Student: The target is a response regulator transcription factor from an uncultured Rhodoblastus species, or possibly one domain of it: MTIKKAKKEVTVNACQTTHVVTAHRATRHSLDMLLKLEGYTVKTYGSARSLLAAIDTTDTGCILTDVQLPGMNGLDLLAALNERGVYLPAIVMSGLPDAEIEMTARMRGAVHFFETPLDPEILLAAIRNTFKQTQS

The starting binder is a nanobody: QVQLQESGGGLVQPGGSLRLSCAASGLIFSKYLASWYRQAPGKERELVATTDPAIDRSQYADSVKGRFTISRDNAKNTVSLQMNSLKPEDTAVYYCNLLLIGSRDRTRYWGQGTQVTVSS

Co-folded model of the target and the binder:
């Protein structure tokens, strides 16, 4: 009777999760494809409330959100996450940037703020930077 | 009808203090980001301070940090700016600003401005 090798070499590949919030369906699809191709686990949401319904303090990764969202805006989302004790680093995007919007985003935990439309290379660099910072 | 009424500007010597106040009516004040801007002659309008509509958290331009304090009172529909250790470089027209972020747009209201002059 041949003893089957029970050992399987487990590759420790912790897929880093990007939680993407944008109301624009085409943008959600494009970001999902781009970020998955780069090796991230991607979860997309059409609204801030749908992310809040799915996320809790055990989740990891980073948040990528628009400011302009239906109902609860992206800045309100960051405040709500802080109230729940969800302190994931956030990348905030706006098609209508203002200084006080960026300033408020940073007060609420944003580590990057960008005007849209955004160069994919700049976005990817920001995400890599964000995960590098949380590892140190 | 939305109205913003600023007060508290004036002439002061360097090192002095002033308190600006902005009273808002005709809107749901607690939903707005409240800010103070200033504009010196020949310069662009710049953000001085902003405060969170829901909690007691604020952010400042580097040039005023530690000297200026923004505060808001949602019950009175007011936002205030306490300005201490004033310098001649603080001379400007100061504007109250309220900003509401919508799903596809934003709504912004400006006060008429109040002059602050810091001169010996």
């Amino acid at each position: 009777m041949t003893i089957k090798k029970a050992k399987k070499e487990v590759t420790v590949n912790a897929c880093q999760t990007t939680h993407v919030v944008t109301a624009h369906r085409a943008t959600r699809h494009s970001l999902d494809m781009l970020l998955k191709l780069e090796g991230y686990t991607v979860k997309t949401y059409g609204s801030a409330r749908s992310l809040l319904a799915a996320i809790d303090t055990t989740d990891t990764g980073c948040i990528l959100t628009d400011v302009q969202l239906p109902g609860m805006n992206g800045l309100d989302l960051l405040a709500a996450l802080n109230e729940r004790g969800v302190y994931l680093p956030a990348i905030v995007m706006s098609g209508l940037p203002d200084a006080e919007i960026e300033m408020t985003a940073r007060m609420r935990g944003a580590v990057h703020f960008f005007e849209t439309p955004l160069d994919p290379e700049i976005l990817l660099a920001a995400i890599r930077n964000t995960f590098k910072q949380t590892q140190s | 009808q939305v109205q913003l009424q600023e007060s508290g500007g004036g002439l002061v010597q360097p090192g002095g203090s002033l308190r600006l106040s902005c009273a808002a009516s005709g809107l749901i004040f607690s939903k707005y980001l409240a800010s103070w801007y200033r504009q010196a002659p020949g310069k662009e309008r710049e953000l001085v301070a902003t405060t969170d509509p829901a909690i007691d958290r604020s952010q400042y331009a580097d040039s005023v940090k530690g000297r200026f304090t923004i505060s808001r009172d949602n019950a009175k529909n007011t936002v205030s700016l306490q300005m201490n250790s004033l310098k001649p470089e603080d001379t400007a027209v100061y504007y109250c600003n309220l900003l509401l972020i919508g799903s596809r747009d934003r709504t912004r209201y400006w006060g008429q401005g109040t002059q602050v002059t810091v001169s010996s």

Where do they meet?

Tutor: All structures and outcomes here come from computation rather than experiment. Numbering is sequential along each chain, not by an antibody scheme.

The site centres on a target helix bearing Glu100, Ile101, Met103, Thr104, Met107 and Arg108. The binder's framework and CDR2 lie along it, while CDR3 reaches the target's Val67, Asn73, Leu75, Leu96 and Asp98. Take care, because both chains have an Ile101 and an Arg108.

Student: How does the mutant with binder Ser35 to Phe fare against the starting design?

Tutor: It is predicted to fare better. In CDR1, the small serine only grazes target Glu100, whereas the ring packs against it, probably filling spare room. Binder Arg106 also gains a hydrogen bond to the backbone of target Leu96, though binder Gln59 and Leu99 lose some packing. Phe35 is carried forward.

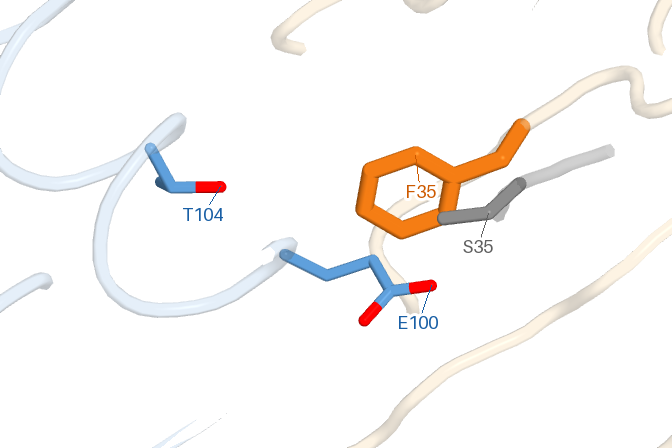
Binder Ser35 to Phe beside target Glu100 and Thr104, with the old side chain gray, the new one orange and target residues blue. The close-ups each come from a single predicted structure, whose polar contacts are dashed; a bond that most other predictions lack is treated as absent in the text.

Student: Is binding gained or reduced with binder Ile101 to Gln?

Tutor: Greatly reduced, in the prediction. This CDR3 isoleucine rests on target Val67, Leu75 and Ile101, and its backbone hydrogen-bonds to target Asn73. The mutant has no reliable bound structure, but a polar amide plausibly suits that greasy patch poorly.

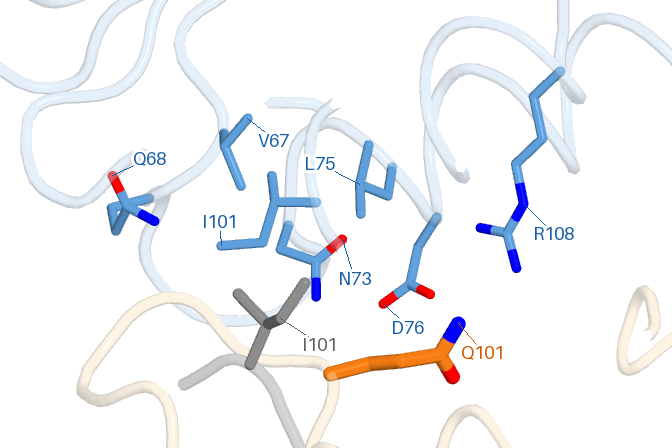
Binder Ile101 to Gln, overlaid on the earlier pose, near target Val67, Asn73, Leu75 and Ile101.

Student: Does binder Ile101 to Leu outperform the best design so far?

Tutor: No, it is predicted to underperform. Leucine keeps target Leu75 and Ile101 but loses Val67 and the hydrogen bond to Asn73, and binder Ile55 leaves target Ala79. The two side chains are similarly hydrophobic, so shape seems to matter in this setting.

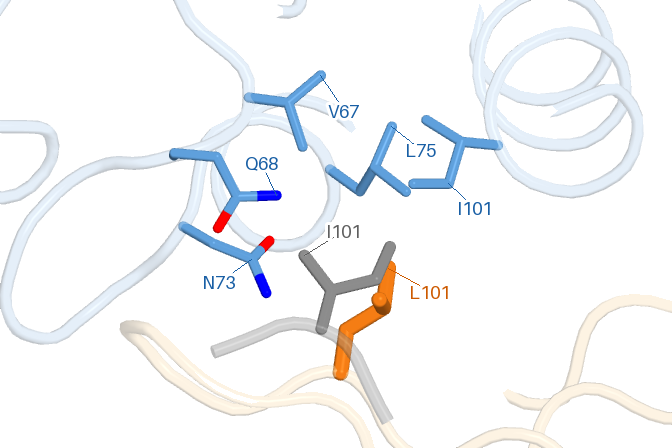
Binder Ile101 to Leu among target Val67, Asn73, Leu75 and Ile101.

Student: Is the binder improved by Arg57 to Leu?

Tutor: It appears not; predicted binding hardly moves. In CDR2, arginine hydrogen-bonds to the backbone of target Met107, while leucine packs against that residue, perhaps an even trade. Arg57 stays.

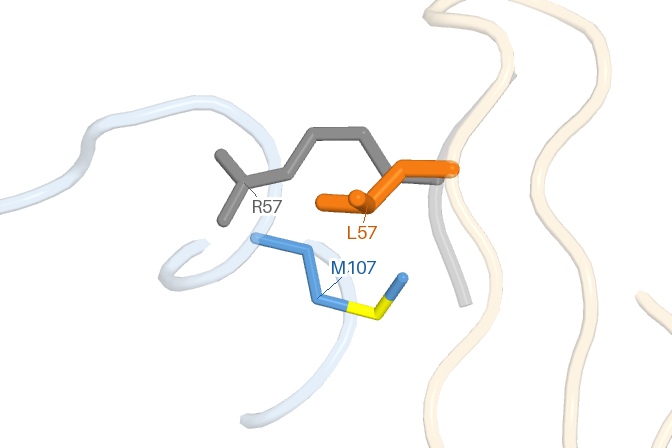
Binder Arg57 to Leu beside target Met107.

Student: How does binder Ile101 to Val compare with the best design so far?

Tutor: It is predicted to fare about equally. The shorter valine gives up target Val67 and Leu75 but retains target Ile101 and the backbone hydrogen bond to Asn73. A nonpolar side chain branched like isoleucine may preserve enough of the fit. The change is not kept.

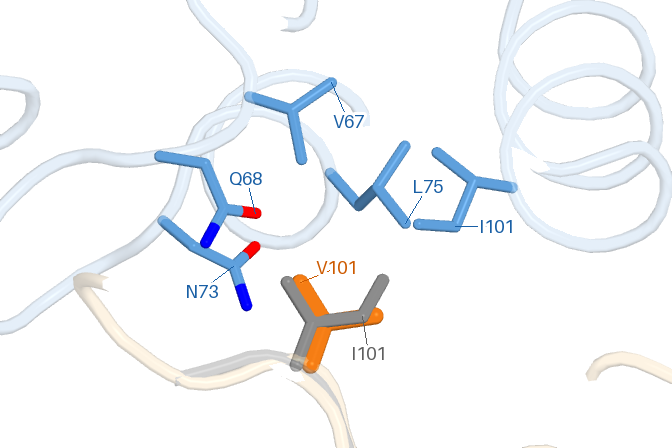
Binder Ile101 to Val near target Val67, Asn73, Leu75 and Ile101.

Student: Is binding gained or reduced with binder Phe35 to Asn plus Arg106 to Val?

Tutor: Reduced, as modelled. Asn35 lacks the ring's packing on target Glu100 and merely brushes Met103. In CDR3, Val106 meets target Ile101 but forfeits arginine's salt bridge to target Asp98, along with its packing and hydrogen bond at Leu96. Either change could be responsible.

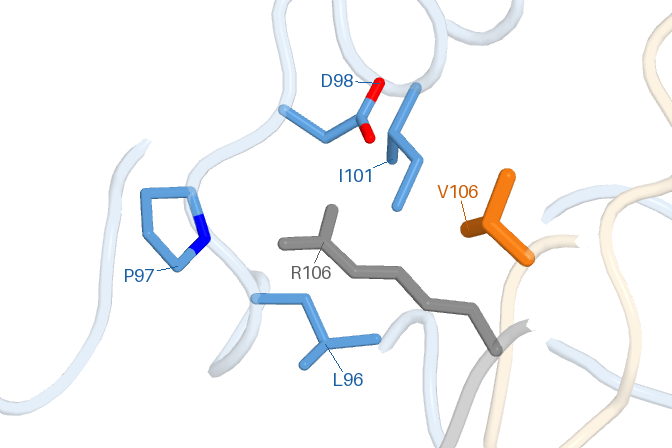
Binder Arg106 to Val near target Leu96, Asp98 and Ile101.

Student: Does the mutant with binder Phe35 to Ile and Leu99 to Ile outperform the best design so far?

Tutor: No, it is expected to bind less well. Ile99 in CDR3 packs on target Glu100, which leucine only skimmed, but Ile35 loses that residue. Binder Tyr37 and Leu33 also lose packing, despite new contacts elsewhere. Removing the ring may be the cost, though the pairing leaves that uncertain.

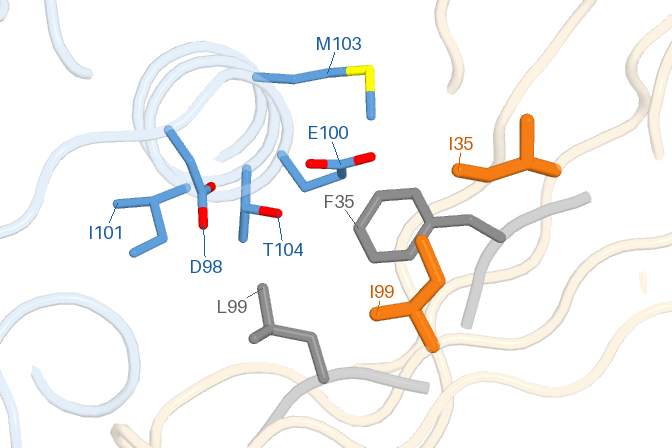
Binder Phe35 to Ile and Leu99 to Ile near target Glu100, Ile101, Met103 and Thr104.

Student: Is the binder improved by Ile55 to Gln together with Arg57 to Phe?

Tutor: It appears not; predicted binding worsens sharply. Ile55 in CDR2 lies against target Ala79, Met107 and Arg108, and glutamine makes that contact surface polar. Phenylalanine's side chain cannot replace the hydrogen bond from Arg57 to the target backbone. These are only possible causes, since the mutant cannot be placed with confidence.

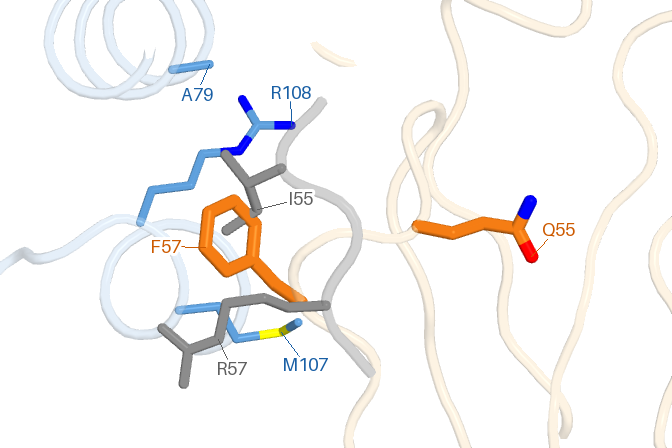
Binder Ile55 to Gln and Arg57 to Phe, overlaid on the earlier pose, near target Ala79, Met107 and Arg108.

Student: How does the binder fare with Leu33 to Thr and Ile101 to Trp?

Tutor: Far worse, by prediction. Beforehand, Leu33 in CDR1 contacts target Thr104, and binder Ile101 fits the patch around target Val67 and Leu75. Tryptophan may be too bulky there, but no dependable complex emerges, and the threonine could contribute too.

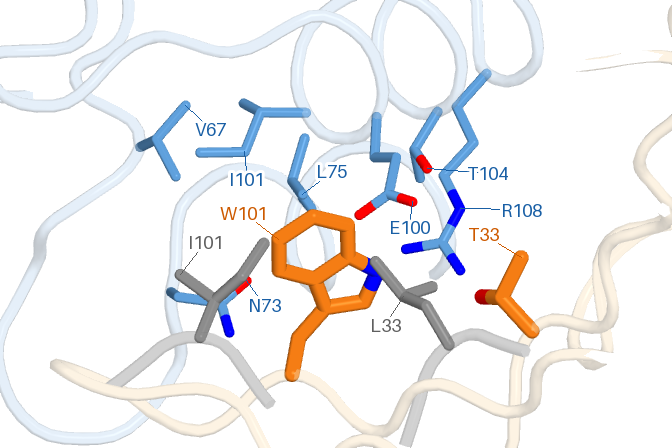
Binder Leu33 to Thr and Ile101 to Trp with target Val67, Leu75, Ile101 and Thr104.

Student: Is binding gained or reduced with binder Arg104 to Tyr?

Tutor: Neither; computed binding is about unchanged. This CDR3 arginine scarcely reaches target Leu96. Tyrosine packs on target Leu96 and Gln68, and binder Ser103 gains a hydrogen bond to the backbone of target Leu69. However, binder Phe35 and Tyr37 lose their hold on target Glu100, which may cancel the gains. Arg104 stays.

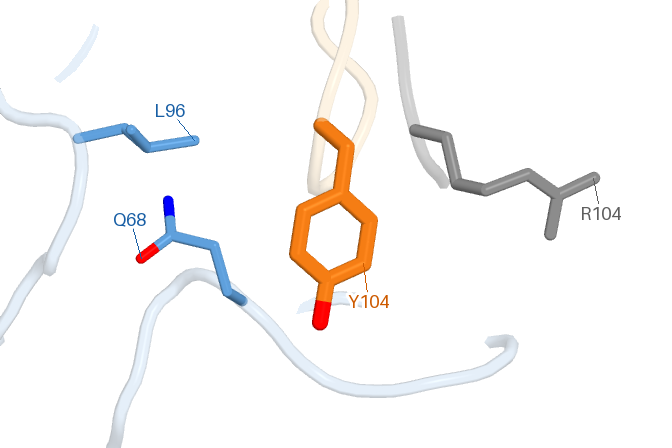
Binder Arg104 to Tyr near target Gln68 and Leu96, with the old binder overlaid on the new pose.

Student: Does binder Leu33 to Pro outperform the best design so far?

Tutor: Yes, it is predicted to. Leucine packs on target Thr104, while proline only grazes target Thr104 and Arg108. Binder Leu99, though, now settles against target Glu100 and Ile101, as binder Arg106 loses packing on target Asp98. Proline restricts the backbone and takes less room, so the benefit may come indirectly, through its neighbours. Pro33 is kept alongside Phe35.

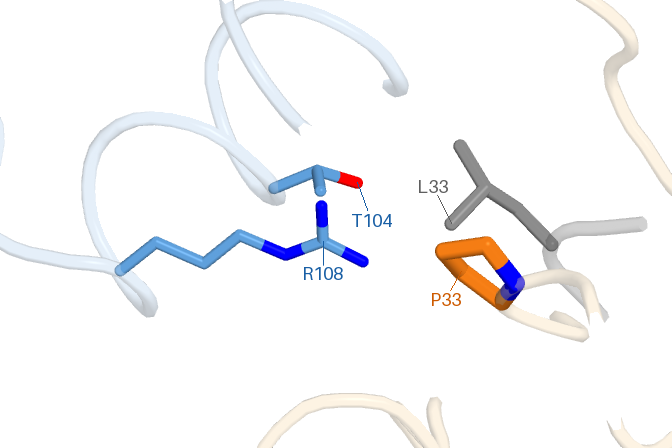
Binder Leu33 to Pro beside target Thr104 and Arg108.

Student: Is this binder improved by Arg57 to Thr with Leu99 to Ser?

Tutor: It appears not; modelled binding worsens. Thr57 packs on target Met107, which arginine by now hardly touches. Ser99 keeps target Glu100 but loses target Ile101, and binder Ile101 slips from target Val67 and Asn73. A small polar residue at 99 may support CDR3 less well, although that change is not isolated.

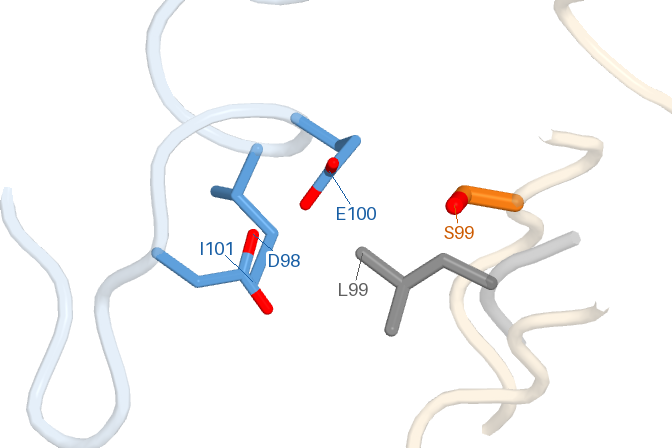
Binder Leu99 to Ser near target Asp98, Glu100 and Ile101.

Student: How does binder Arg108 to Lys fare against the best design so far?

Tutor: About equally, in the prediction. This CDR3 arginine forms salt bridges with target Asp98 and Glu100. Lysine keeps the one to Asp98, and binder Arg106 picks up Glu100, suggesting that the positive residues can share the job. The arginine is retained.

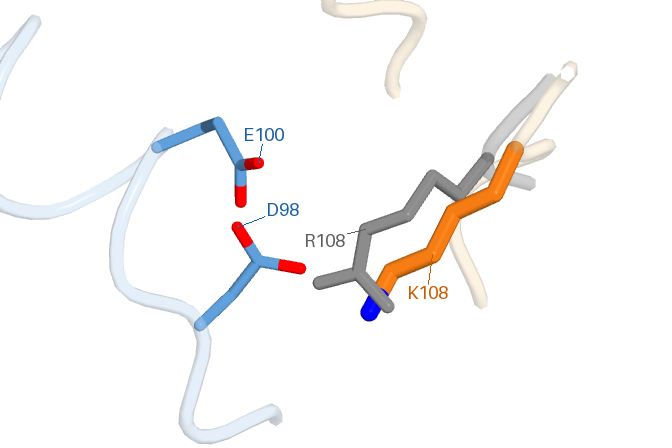
Binder Arg108 to Lys beside target Asp98 and Glu100.

Student: Is binding gained or reduced with binder Ile101 to Leu plus Arg106 to Tyr?

Tutor: Neither; it is predicted to stay much the same. Leucine holds target Val67, Asn73 and Leu75 and adds a backbone hydrogen bond to Asn73, but loses target Ile101. Tyrosine still lies on target Leu96, without arginine's hydrogen bond there or its salt bridge to Asp98. Gains and losses may balance, and the pair is not adopted.

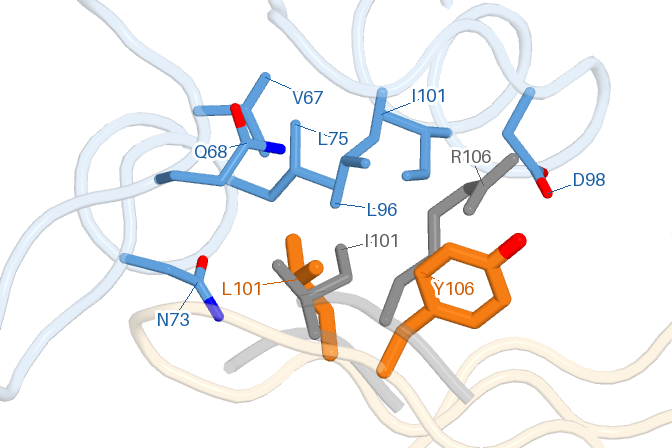
Binder Ile101 to Leu and Arg106 to Tyr near target Val67, Asn73, Leu75, Leu96 and Asp98.

Student: Does binder Ser58 to Gly outperform the best design so far?

Tutor: No, it underperforms in the prediction. This CDR2 serine only brushes target Met107, and glycine makes no lasting contact, so the contacts explain little. Glycine might make the loop too flexible.

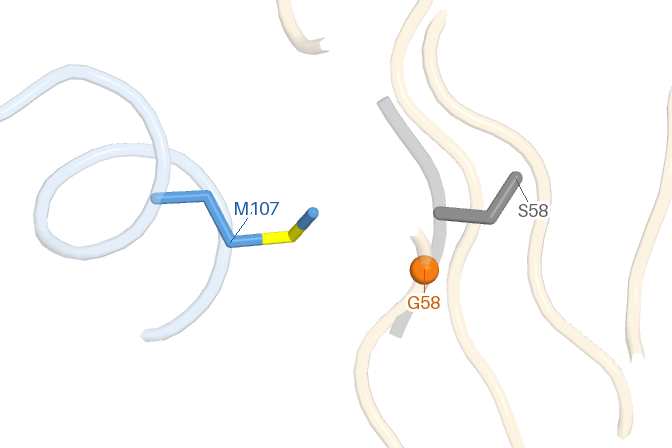
Binder Ser58 to Gly near target Met107.

Student: Is the binder improved by Asp52 to Trp and Leu99 to Tyr?

Tutor: It appears not; expected binding is much worse. Asp52 in CDR2 forms a salt bridge with target Arg108, and Leu99 fits against target Glu100 and Ile101. The mutant finds no convincing placement. Losing the charge pair or crowding the helix with large rings could each account for that.

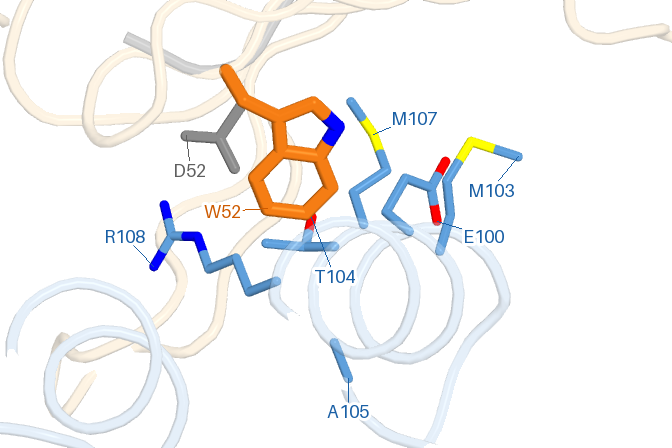
Binder Asp52 to Trp, overlaid on the earlier pose, near target Thr104, Met107 and Arg108.

Student: How does the mutant with binder Thr50 to Asn and Ile101 to Leu fare?

Tutor: It is predicted to fare better, and both changes are kept. In CDR2, Thr50 packs on target Met103 and Met107, whereas asparagine touches them only lightly. Leu101 covers the same target residues as isoleucine: Val67, Asn73, Leu75 and Ile101. Binder Leu99 gains target Thr104, and binder Arg106 trades its contacts with target Leu96 for a salt bridge to Glu100.

The gain may reflect that resettling along the helix. Neither change can take sole credit: Asn50 never appears alone, and Leu101 alone ranks worse in the earlier design without Pro33.

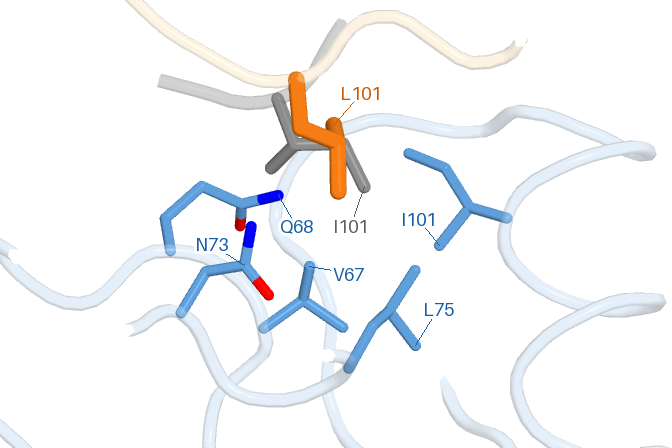
Binder Ile101 to Leu beside target Val67, Asn73, Leu75 and Ile101.

Student: Which design is best overall?

Tutor: The one combining Leu33 to Pro, Ser35 to Phe, Thr50 to Asn and Ile101 to Leu. It has a confidently modelled interface and is predicted to bind far better than the start.

Its sequence is: QVQLQESGGGLVQPGGSLRLSCAASGLIFSKYPAFWYRQAPGKERELVANTDPAIDRSQYADSVKGRFTISRDNAKNTVSLQMNSLKPEDTAVYYCNLLLLGSRDRTRYWGQGTQVTVSS

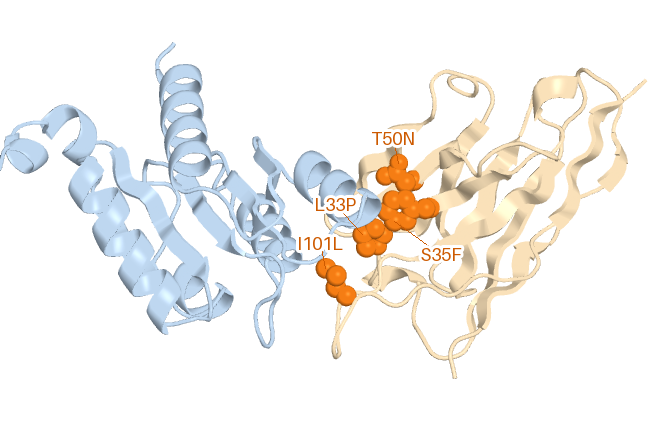
The whole final complex, with the target pale blue, the binder pale orange and side chains that differ from the start as orange spheres.

Student: What does this target want from a binder?

Tutor: The predictions favor nonpolar packing along its helix, flanked by matching charges. Binder Phe35 supplies a ring against target Glu100 and Met103, and binder Tyr37 hydrogen-bonds to Glu100. The binder's aliphatic Leu47, Ile55 and Leu99 cover more of the helix. At binder position 101, a medium-sized aliphatic side chain suits the patch around target Val67 and Leu75, with the best choice depending on the surrounding design.

For charge, they favor binder Asp52 opposite target Arg108, and positive residues at binder 106 and 108 facing target Asp98 and Glu100, though not every salt bridge is essential. Proline is preferred to leucine at binder 33 despite making little contact, while leucine at 57 and tyrosine at 104 bring no net gain.

In the binder, the predictions argue against glutamine at 101 and glycine at 58. Less certainly, since these changes come in pairs, they discourage removing the ring at 35, making 55 or 99 polar, and putting large aromatics at 52, 99 or 101.